# Reading an antibody interface on a bacterial monooxygenase, one question at a time

The binder covers a mostly helical surface of its target, the antibiotic biosynthesis monooxygenase from Luteitalea pratensis. Part of that surface is small and greasy, and part is studded with charged side chains. The binder is an antibody Fv, a heavy and a light variable domain.

Target sequence: MSEASVEVRVEWSVLPPQVDAVGGVLHALLSATRGEPGCRTCTLATDMGTLVTLRLREVWDSEDALRQHLRSPRFEALASLLESAITQPRVEFVLPTGTRGFEYARGVRDAIEGTR

Starting binder: VH: EVQLQESGPSLVKPSQTLSLTCSVTGDSKRIGSLSWIRKFPGNKLEYMGYISRSGWINYHPSLKSRISITRDTSKNQHYLQLSSVTTEDTATYYCANLLGGYWGEGTLVTVSA VL: DIVLTQSPATLSVTPGDSVSLSCRASQSVYKALHWYQQKSHESPRLLIKYASLLESGIPSRFSGSGSGTDFTLSINSVETEDFGMYFCQQSDDYPLTFGGGTKLEIK

Folding the sequences together gives this model.
């Protein structure tokens, strides 16, 4: 049986002057993410306004592929970038079992015995 | 705007535990995660490990049996412990936020009998 | 571990010369390659992130290029304050790794 595809959806806002700097880092990260095993699509959209809203959507062939991505420095760099956002980021993991928040990523990353 | 400062003993005997503190001051909200890096004699840099804002930790595989990275968010301090040191652990130790480009001043630790 | 090989190990130049420093990765790191400068008795200073993005406050005479496995740091018209060590660092996979460095020294 093939595994169902899973999604990551990330939405946050930046001030217009920040768009070029944030975009440069995102472009590099997304390029690498698209090359990861099991990444089906990885797209970024923007809505212009008083703030610029960024919407990242990733589709993965399986939850296992997504979980390997969540353990990568590429995901950590994205997470660090979101920590600098001026608005509370919205992060969703759309799984066969339902939609989960950022706590899903914490759970996946904690399962890798990161302590001694 | 953000300052990182390492502190701890400059001399450690073999087989003991090296313990260092990294203090974060200034606009400390901008520092959510931290790496420990060391520079050996001969200018060789080595990533030792990383702790994320959420507390997730990654250790260099060669060190994972003897390294511990922890933090105290109420004090804005991060801690490195490296057990069972040998003279090969003599290095300048840095704490850093690599993505933000913030590095501490570094502290030389000499492991000597 | 991803090995980063920097060349040359030492580069002797006169102020005003333009120079290029090489960093090669043992496997593709895409654009996740960063450049640092470290002068004597100082901490490393981030110059370039993600191959080509100039860090705020860094002079425009510094630039970076490359992707995949082959990366270059360029300094157009070296100034006396540029002498020191230069390191590349990859962030595509754990453990994060650094190159062995290039020493830029006055001829």

Binder residues carry the prefix H: or L:; residues without a prefix are the target's. Numbers run sequentially along each chain shown, not by an antibody scheme. Structures and outcomes alike are computed, read from modelled complexes; nothing here is measured.

In the starting model, the light chain lies over Gly24, Val25, Ala28, Leu29, Ala32 and Gly35, and reaches Pro73 and Arg74. The heavy chain faces Glu76, Glu83 and Arg109. Each candidate below is compared with the working design, the best so far, and its edits are kept only if it replaces that design.

## H:W56Y, H:L99D, H:G100K

Q: Would you be able to tell me whether H:W56Y, H:L99D and H:G100K together damage the interface between this binder and the target?

A: No, predicted binding likely holds, and the working design stays. In the second heavy-chain loop (CDR-H2), H:Trp56 packs on Arg109 and its side chain bonds to that residue's backbone; H:Tyr56 keeps only the packing. In CDR-H3, H:Asp99 hydrogen-bonds to Ser80, where leucine made slight contact, and H:Lys100 forms a salt bridge with Glu83, where glycine made no steady contact. L:Leu96 loses its packing on Pro73. The new polar contacts may offset the losses.

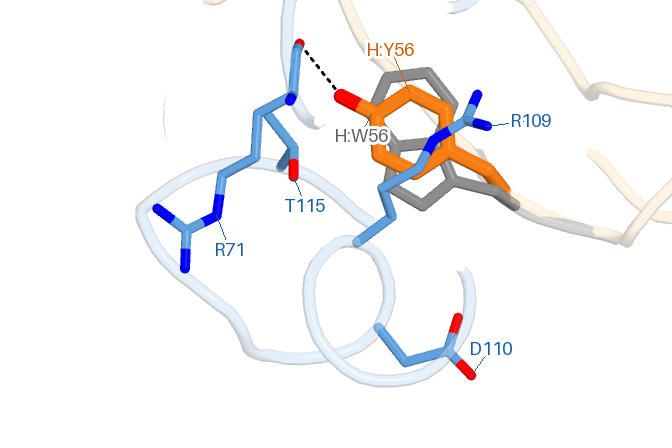
Close-up of H:W56Y near the target's Arg71, Arg109, Asp110 and Thr115, with the old side chain gray, the new one orange and the target's residues blue. Each close-up shows one of several predicted models, with close polar atoms joined by dashes; the text follows the consensus of the predictions, so the two can differ.

## H:Y59W, H:L99M, L:D92M

Q: Were the binder to carry H:Y59W, H:L99M and L:D92M, how would it fare against the target relative to the working design?

A: Likely far worse, by prediction, so none is kept. In CDR-L3, L:Asp92 pairs its charge with Arg74 and also bonds to it through its backbone. Methionine cannot supply that charge, a possible part of the problem. H:Tyr59 and H:Leu99 make only slight contacts, with Arg116 and with Ala77 and Ser80. The model does not settle on a reliable placement for this candidate, so its new contacts cannot be read.

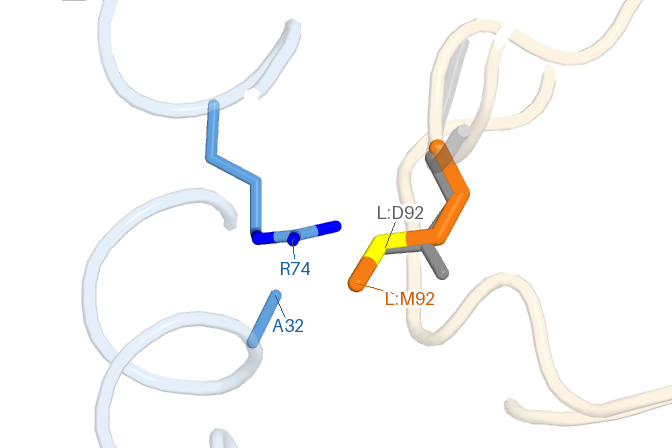
Close-up of L:D92M near the target's Ala32 and Arg74, with the variant laid onto the earlier design's pose.

## H:L99S, L:L53T, L:S91D

Q: Assess whether the variant with H:L99S, L:L53T and L:S91D is likely to gain or lose affinity for the target.

A: Likely to lose affinity, and by a large predicted margin; the working design stays. L:Leu53, in CDR-L2, packs on Gly24 and Val25, while L:Thr53 has no steady contact. Losing a greasy side chain beside Val25 is a plausible cause. H:Ser99 does gain a hydrogen bond to Ser80, and L:Asp91 touches Pro73 as lightly as serine did, so neither shows an obvious fault.

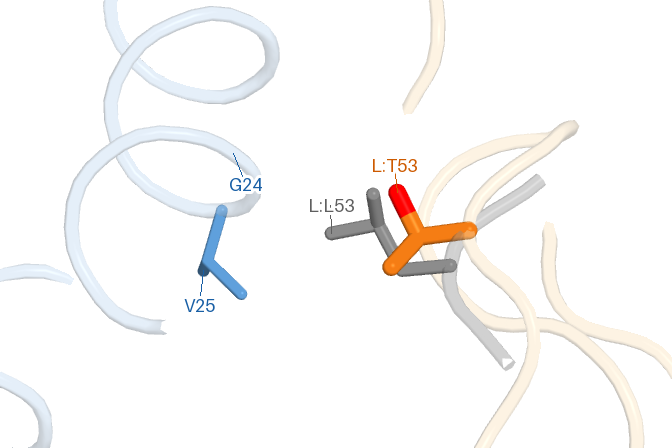
Close-up of L:L53T near the target's Gly24 and Val25.

## H:L99M, L:S91F, L:D92Y

Q: Should I expect H:L99M, L:S91F and L:D92Y to leave binding to the target intact, or change it?

A: Change it, for the worse, according to the prediction; the edits are dropped. The contacts don't explain why. L:Tyr92 gives up the salt bridge to Arg74 but keeps the backbone hydrogen bond and packs on Ala32 and Arg74. H:Met99 packs on Ala77, L:Phe91 grazes Pro73 and Arg74, and L:Tyr30 gains a bond to the backbone of Gly35. A fuller contact list does not guarantee a better prediction.

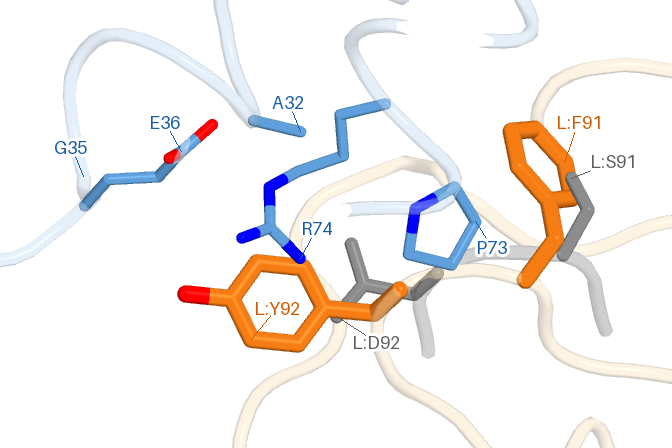
Close-up of L:D92Y and L:S91F near the target's Ala32, Gly35, Glu36, Pro73 and Arg74.

## H:G32E, L:Y30I, L:L96I

Q: Would H:G32E, L:Y30I and L:L96I help or hurt the interaction with the target?

A: Hurt, and severely, in the computed comparison; the working design is unchanged. In CDR-L1, L:Tyr30 packs on Ala32 and Gly35, but L:Ile30 reaches only Ala32. The smaller side chain, without an aromatic ring, probably covers this flat patch less well. L:Ile96 loses leucine's packing on Pro73, and H:Glu32, in CDR-H1, still only grazes Glu83. Elsewhere, H:Arg53 loses its salt bridge with Glu83 and L:Lys31 its packing on Ala28. The share due to each edit is unknown.

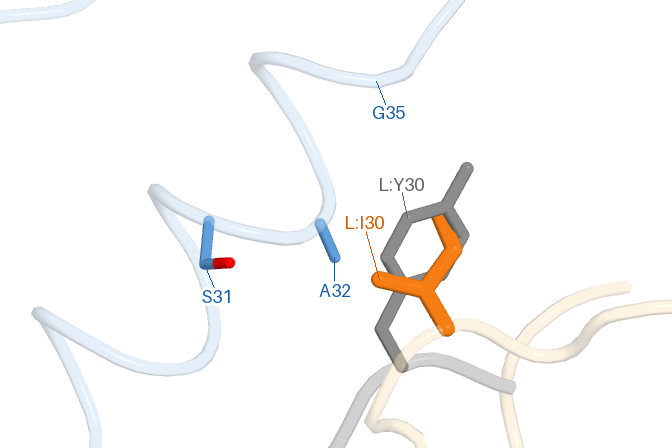
Close-up of L:Y30I near the target's Ser31, Ala32 and Gly35.

## H:W56P, H:I57T, L:D92N

Q: Predict the outcome of H:W56P, H:I57T and L:D92N on complex formation with the target.

A: Complex formation is predicted to be favoured, and all three edits enter the working design. H:Pro56 loses tryptophan's hydrogen bond but packs on both Arg106 and Arg109. H:Thr57 touches Glu113 lightly, where isoleucine had no steady contact. L:Asn92 gives up the salt bridge to Arg74 yet keeps the backbone bond, which need not depend on a charged side chain; that may be why asparagine is tolerated. L:Asp93 now forms a salt bridge with Arg74, while L:Leu96 loses Pro73. No single edit can claim the gain.

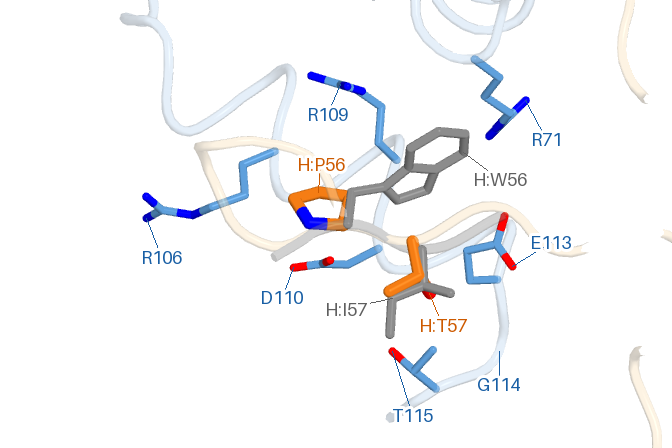
Close-up of H:W56P and H:I57T near the target's Arg71, Arg106, Arg109, Asp110, Glu113, Gly114 and Thr115.

## H:S52D, H:L99M, L:Y30N

Q: Would you be able to tell me whether H:S52D, H:L99M and L:Y30N damage the interface between this binder and the target?

A: Yes, predicted binding likely suffers, and the edits are set aside. H:Ser52, in CDR-H2, lightly touches Glu76 and Arg109. H:Asp52 forms a salt bridge with Arg109 but also sits near Glu76, and repulsion between the two acids may cost more than the pairing returns. H:Met99 packs on Ala77 as well as Ser80, L:Asn30 still packs on Ala32, and H:Tyr50 and H:Ser54 gain hydrogen bonds to Arg109 and Arg106. The edits are not separated.

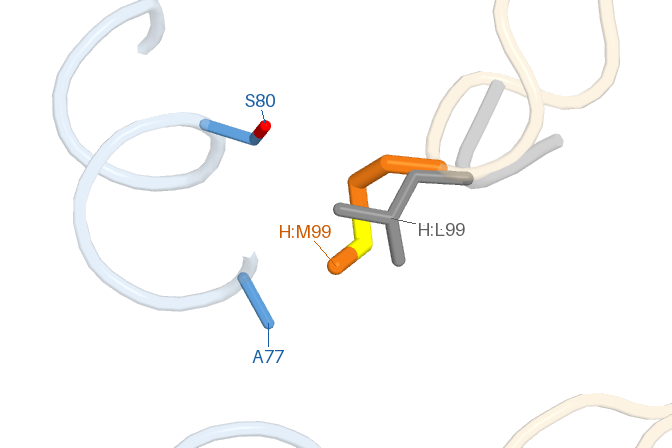
Close-up of H:L99M near the target's Ala77 and Ser80.

## L:S91D, L:D93I, L:Y94N

Q: Were the binder to carry L:S91D, L:D93I and L:Y94N, how would it fare against the target relative to the working design?

A: Likely far worse, on the computed evidence, so nothing changes. All three edits lie in CDR-L3. L:Tyr94 packs on Ser72 and Pro73, L:Asp93 pairs with Arg74, and L:Ser91 brushes Pro73. Small, polar asparagine probably cannot replace tyrosine's broad packing on proline. This remains a guess, because no trustworthy placement emerges from which to read new contacts.

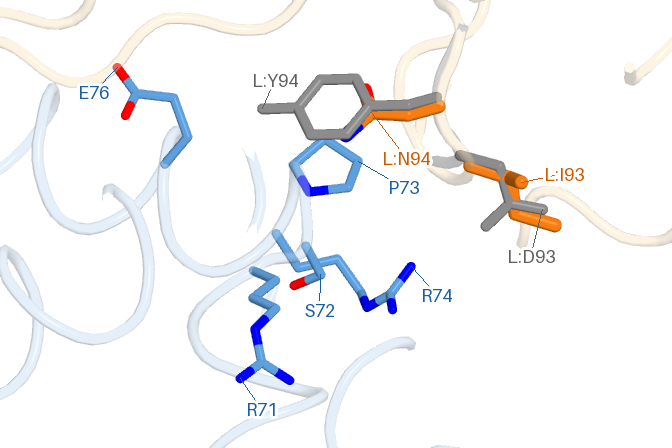
Close-up of L:Y94N and L:D93I near the target's Arg71, Ser72, Pro73, Arg74 and Glu76, with the variant laid onto the earlier design's pose.

## H:R30K, H:S54G, L:D93I

Q: Assess whether the variant with H:R30K, H:S54G and L:D93I is likely to gain or lose affinity for the target.

A: Likely neither; predicted affinity probably holds, and the working design stays. L:Ile93 loses the salt bridge to Arg74, but L:Asn92 gains a hydrogen bond to the same arginine, which may compensate. H:Gly54, in CDR-H2, only skims Arg106, on which serine packs. H:Lys30, like the arginine before it, has no steady contact.

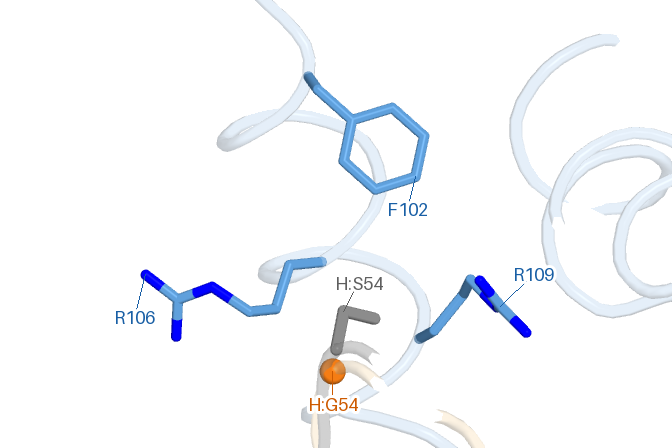
Close-up of H:S54G near the target's Phe102, Arg106 and Arg109.

## H:Y50K, L:K31N, L:L53I

Q: Should I expect H:Y50K, L:K31N and L:L53I to leave binding to the target intact, or change it?

A: Change it, for the worse, as modelled; the edits are not carried on. H:Tyr50, in CDR-H2, packs on Glu76 and hydrogen-bonds to it. H:Lys50 has a charge that could suit this acid, yet it hardly makes contact, so tyrosine's packing is probably lost without a salt bridge in return. L:Ile53 keeps leucine's packing on Gly24 and Val25, and L:Asn31 packs on Ala28, which lysine only grazed.

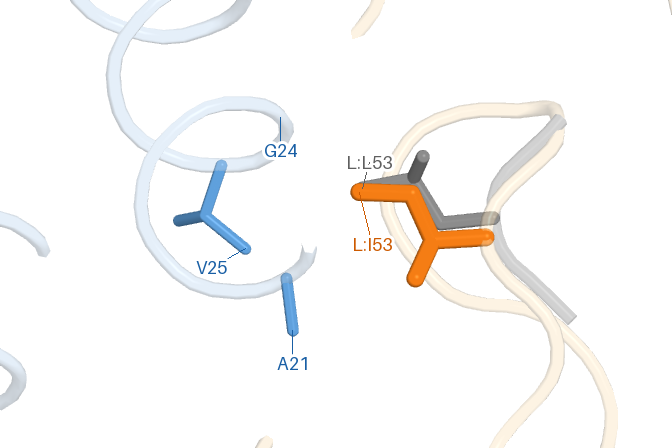
Close-up of L:L53I near the target's Ala21, Gly24 and Val25.

## H:S33V, H:S54G, H:N58Y

Q: Would H:S33V, H:S54G and H:N58Y help or hurt the interaction with the target?

A: Hurt, in the prediction, and the working design stands. H:Ser33, in CDR-H1, lightly touches Glu76 and Ser80; H:Val33 packs on Glu76. A greasy side chain against an acid is a poor chemical match, which may contribute. H:Gly54 swaps serine's packing on Arg106 for a backbone hydrogen bond, and an earlier candidate with this edit held level. Position H:58 has no steady contact before or after.

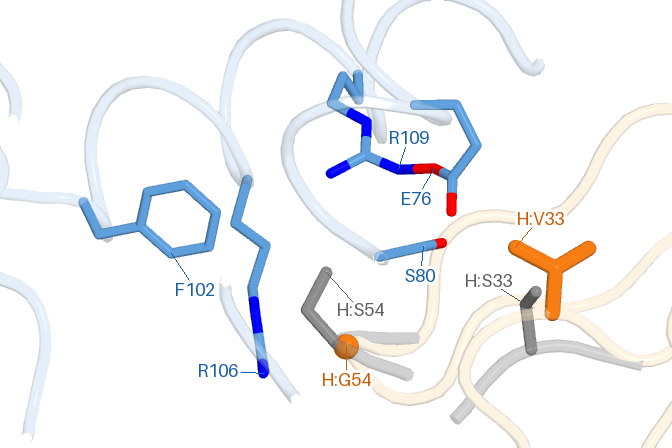
Close-up of H:S54G and H:S33V near the target's Glu76, Ser80, Phe102, Arg106 and Arg109.

## H:S33R, H:L99P, L:Y30Q

Q: Predict the outcome of H:S33R, H:L99P and L:Y30Q on complex formation with the target.

A: Complex formation is predicted to be strongly disfavoured, and no edit is retained. H:Ser33 grazes Glu76 and Ser80, H:Leu99 packs on Ser80, and L:Tyr30 packs on Ala32. Arginine's charge is opposite to that of Glu76, but it is far larger than serine, and the space may not allow it. The modelled pose is too uncertain to show what replaces the old contacts or which edit matters most.

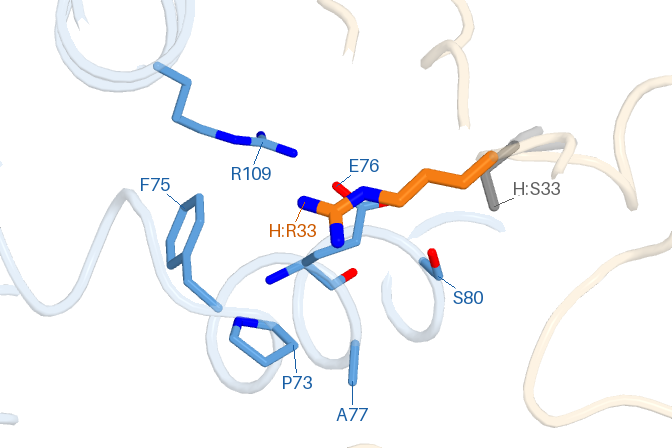
Close-up of H:S33R near the target's Pro73, Phe75, Glu76, Ala77, Ser80 and Arg109, with the variant laid onto the earlier design's pose.

## H:L99H, L:D93E

Q: Would you be able to tell me whether H:L99H and L:D93E damage the interface between this binder and the target?

A: No, the pair likely benefits binding, by prediction, and both edits join the working design. H:Leu99 packs on Ser80, whereas H:His99 packs on Glu76, Ala77 and Ser80. A ring that is both aromatic and polar plausibly suits this mixed patch. L:Glu93 keeps the salt bridge that aspartate made with Arg74. The histidine shows the clearer change in contacts, but the two edits are not tested apart.

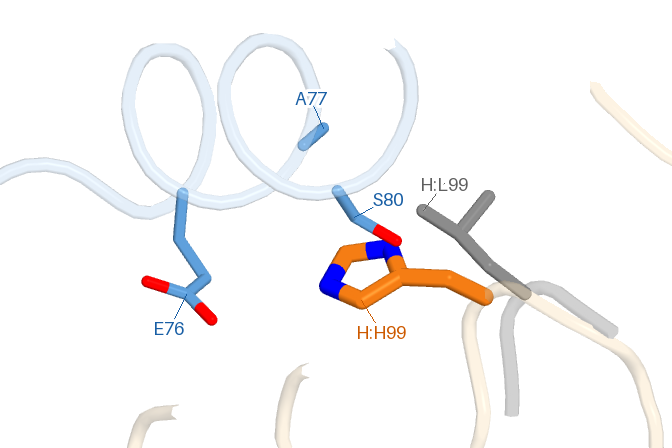
Close-up of H:L99H near the target's Glu76, Ala77 and Ser80.

## H:S52G, H:P56W, L:N92Y

Q: Were the binder to carry H:S52G, H:P56W and L:N92Y, how would it fare against the target relative to the working design?

A: Likely far worse, in the computed comparison, and the edits are dropped. The binder also sits differently on the target. H:Trp56 now packs across Phe75, Glu76, Ala79, Phe102, Ala105, Arg106 and Arg109, and hydrogen-bonds to Glu76. H:Gly52 only brushes Glu83. L:Asn92 had held Arg74 through backbone and side chain, but L:Tyr92 merely grazes Val25 and Ala28. One large ring's contacts probably don't repay that lost hold.

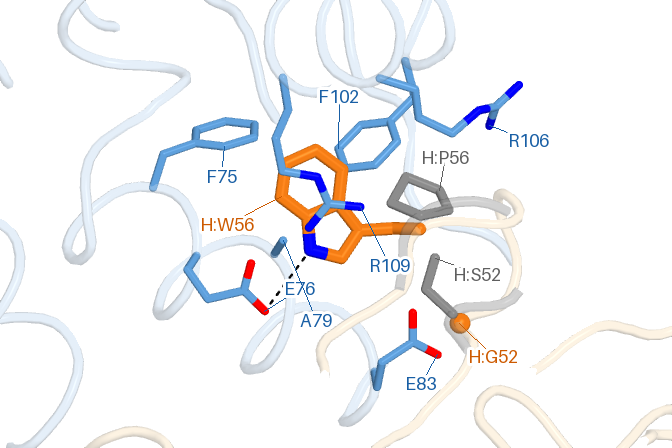
Close-up of H:P56W and H:S52G near the target's Phe75, Glu76, Ala79, Glu83, Phe102, Arg106 and Arg109, with the old binder laid onto the new pose.

## H:S54T, H:G100K, L:A32L

Q: Assess whether the variant with H:S54T, H:G100K and L:A32L is likely to gain or lose affinity for the target.

A: Likely to gain affinity, according to the model, so all three edits are carried forward. L:Leu32, in CDR-L1, packs on Ala28, Leu29, Ala32 and Arg74, where the binder's alanine had no steady contact; added greasy surface here is a reasonable explanation. H:Lys100 forms a salt bridge with Glu83, and H:Thr54 trades packing on Arg106 for a backbone hydrogen bond. L:Glu93 loses its salt bridge with Arg74. The edits' separate shares remain unknown.

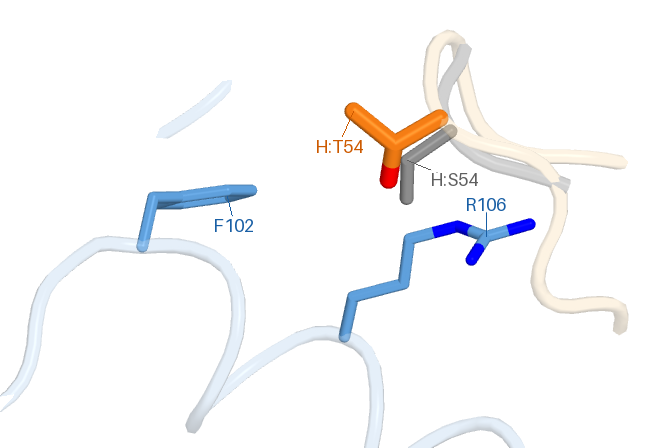
Close-up of H:S54T near the target's Phe102 and Arg106.

## H:Y50K, H:T54Y, H:G55H

Q: Should I expect H:Y50K, H:T54Y and H:G55H to leave binding to the target intact, or change it?

A: Leave it intact, as predicted, though without improvement, so the working design stays. H:Lys50 packs on Glu76 and forms a salt bridge with it, while tyrosine's bond to Arg109 goes. H:Tyr54 packs on Ala79, Ser80, Glu83 and Phe102 and hydrogen-bonds to Glu83, replacing threonine's backbone bond to Arg106. H:His55 packs on Arg71 and Glu76. H:Gly32 and H:Ser52 also gain bonds, to Glu83 and Glu76, but H:Arg53 loses its salt bridge with Glu83. Gains and losses may simply balance.

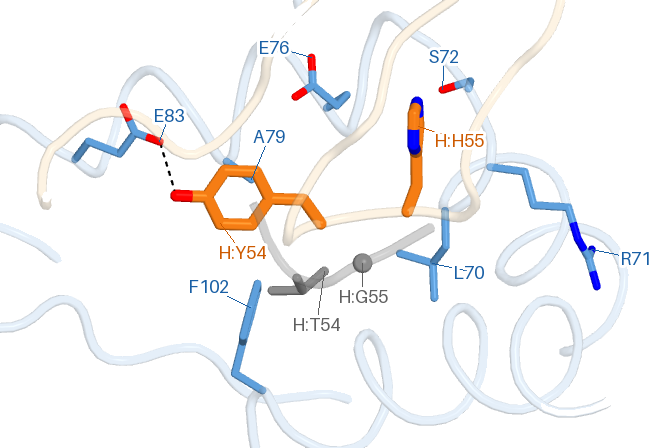
Close-up of H:T54Y and H:G55H near the target's Leu70, Arg71, Ser72, Glu76, Ala79, Glu83 and Phe102, with the old binder laid onto the new pose.

## The best design

The best design is the one that took in H:S54T, H:G100K and L:A32L, on top of H:W56P, H:I57T, H:L99H, L:D92N and L:D93E. It is predicted to be far better than the starting binder.

Final binder: VH: EVQLQESGPSLVKPSQTLSLTCSVTGDSKRIGSLSWIRKFPGNKLEYMGYISRTGPTNYHPSLKSRISITRDTSKNQHYLQLSSVTTEDTATYYCANLHKGYWGEGTLVTVSA VL: DIVLTQSPATLSVTPGDSVSLSCRASQSVYKLLHWYQQKSHESPRLLIKYASLLESGIPSRFSGSGSGTDFTLSINSVETEDFGMYFCQQSNEYPLTFGGGTKLEIK

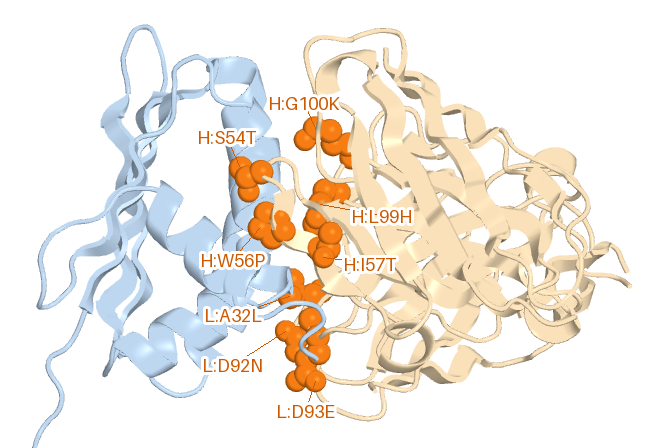
The whole final complex, with the target pale blue, the binder pale orange and the side chains that differ from the start shown as orange spheres.

## What this target wants from a binder

The predictions favor a light chain that lays greasy and aromatic side chains over the small helical residues. L:Tyr30, L:Leu32, L:Tyr50 and L:Leu53 cover the stretch from Gly24 to Gly35, and L:Tyr94 covers Ser72 and Pro73. Every candidate that replaced L:Tyr30, L:Leu53 or L:Tyr94 fared worse, though always with other edits alongside. At L:92, asparagine holds Arg74 in the best design, while methionine and tyrosine appeared only in losing candidates. A salt bridge from L:93 seems optional, since predictions held or improved without it.

The heavy chain should answer charge with charge or polarity. H:Arg53 and H:Lys100 pair with Glu83, and H:Ser33 and H:Tyr50 meet Glu76. H:Ser33 is best left small and polar, as valine and arginine both came with losses. Lysine at H:50 gave mixed results. At H:99, histidine accompanied a gain, whereas methionine, serine and proline accompanied losses. Compact proline at H:56 suits the neighborhood of Arg106 and Arg109, and H:54 tolerates several side chains.

What to avoid, on this evidence, is an acid at H:52 near Glu76, a shrunken or polar replacement for the light chain's packing residues, and the assumption that more contacts mean a better binder. Because edits arrived in groups, these are leanings to test one at a time.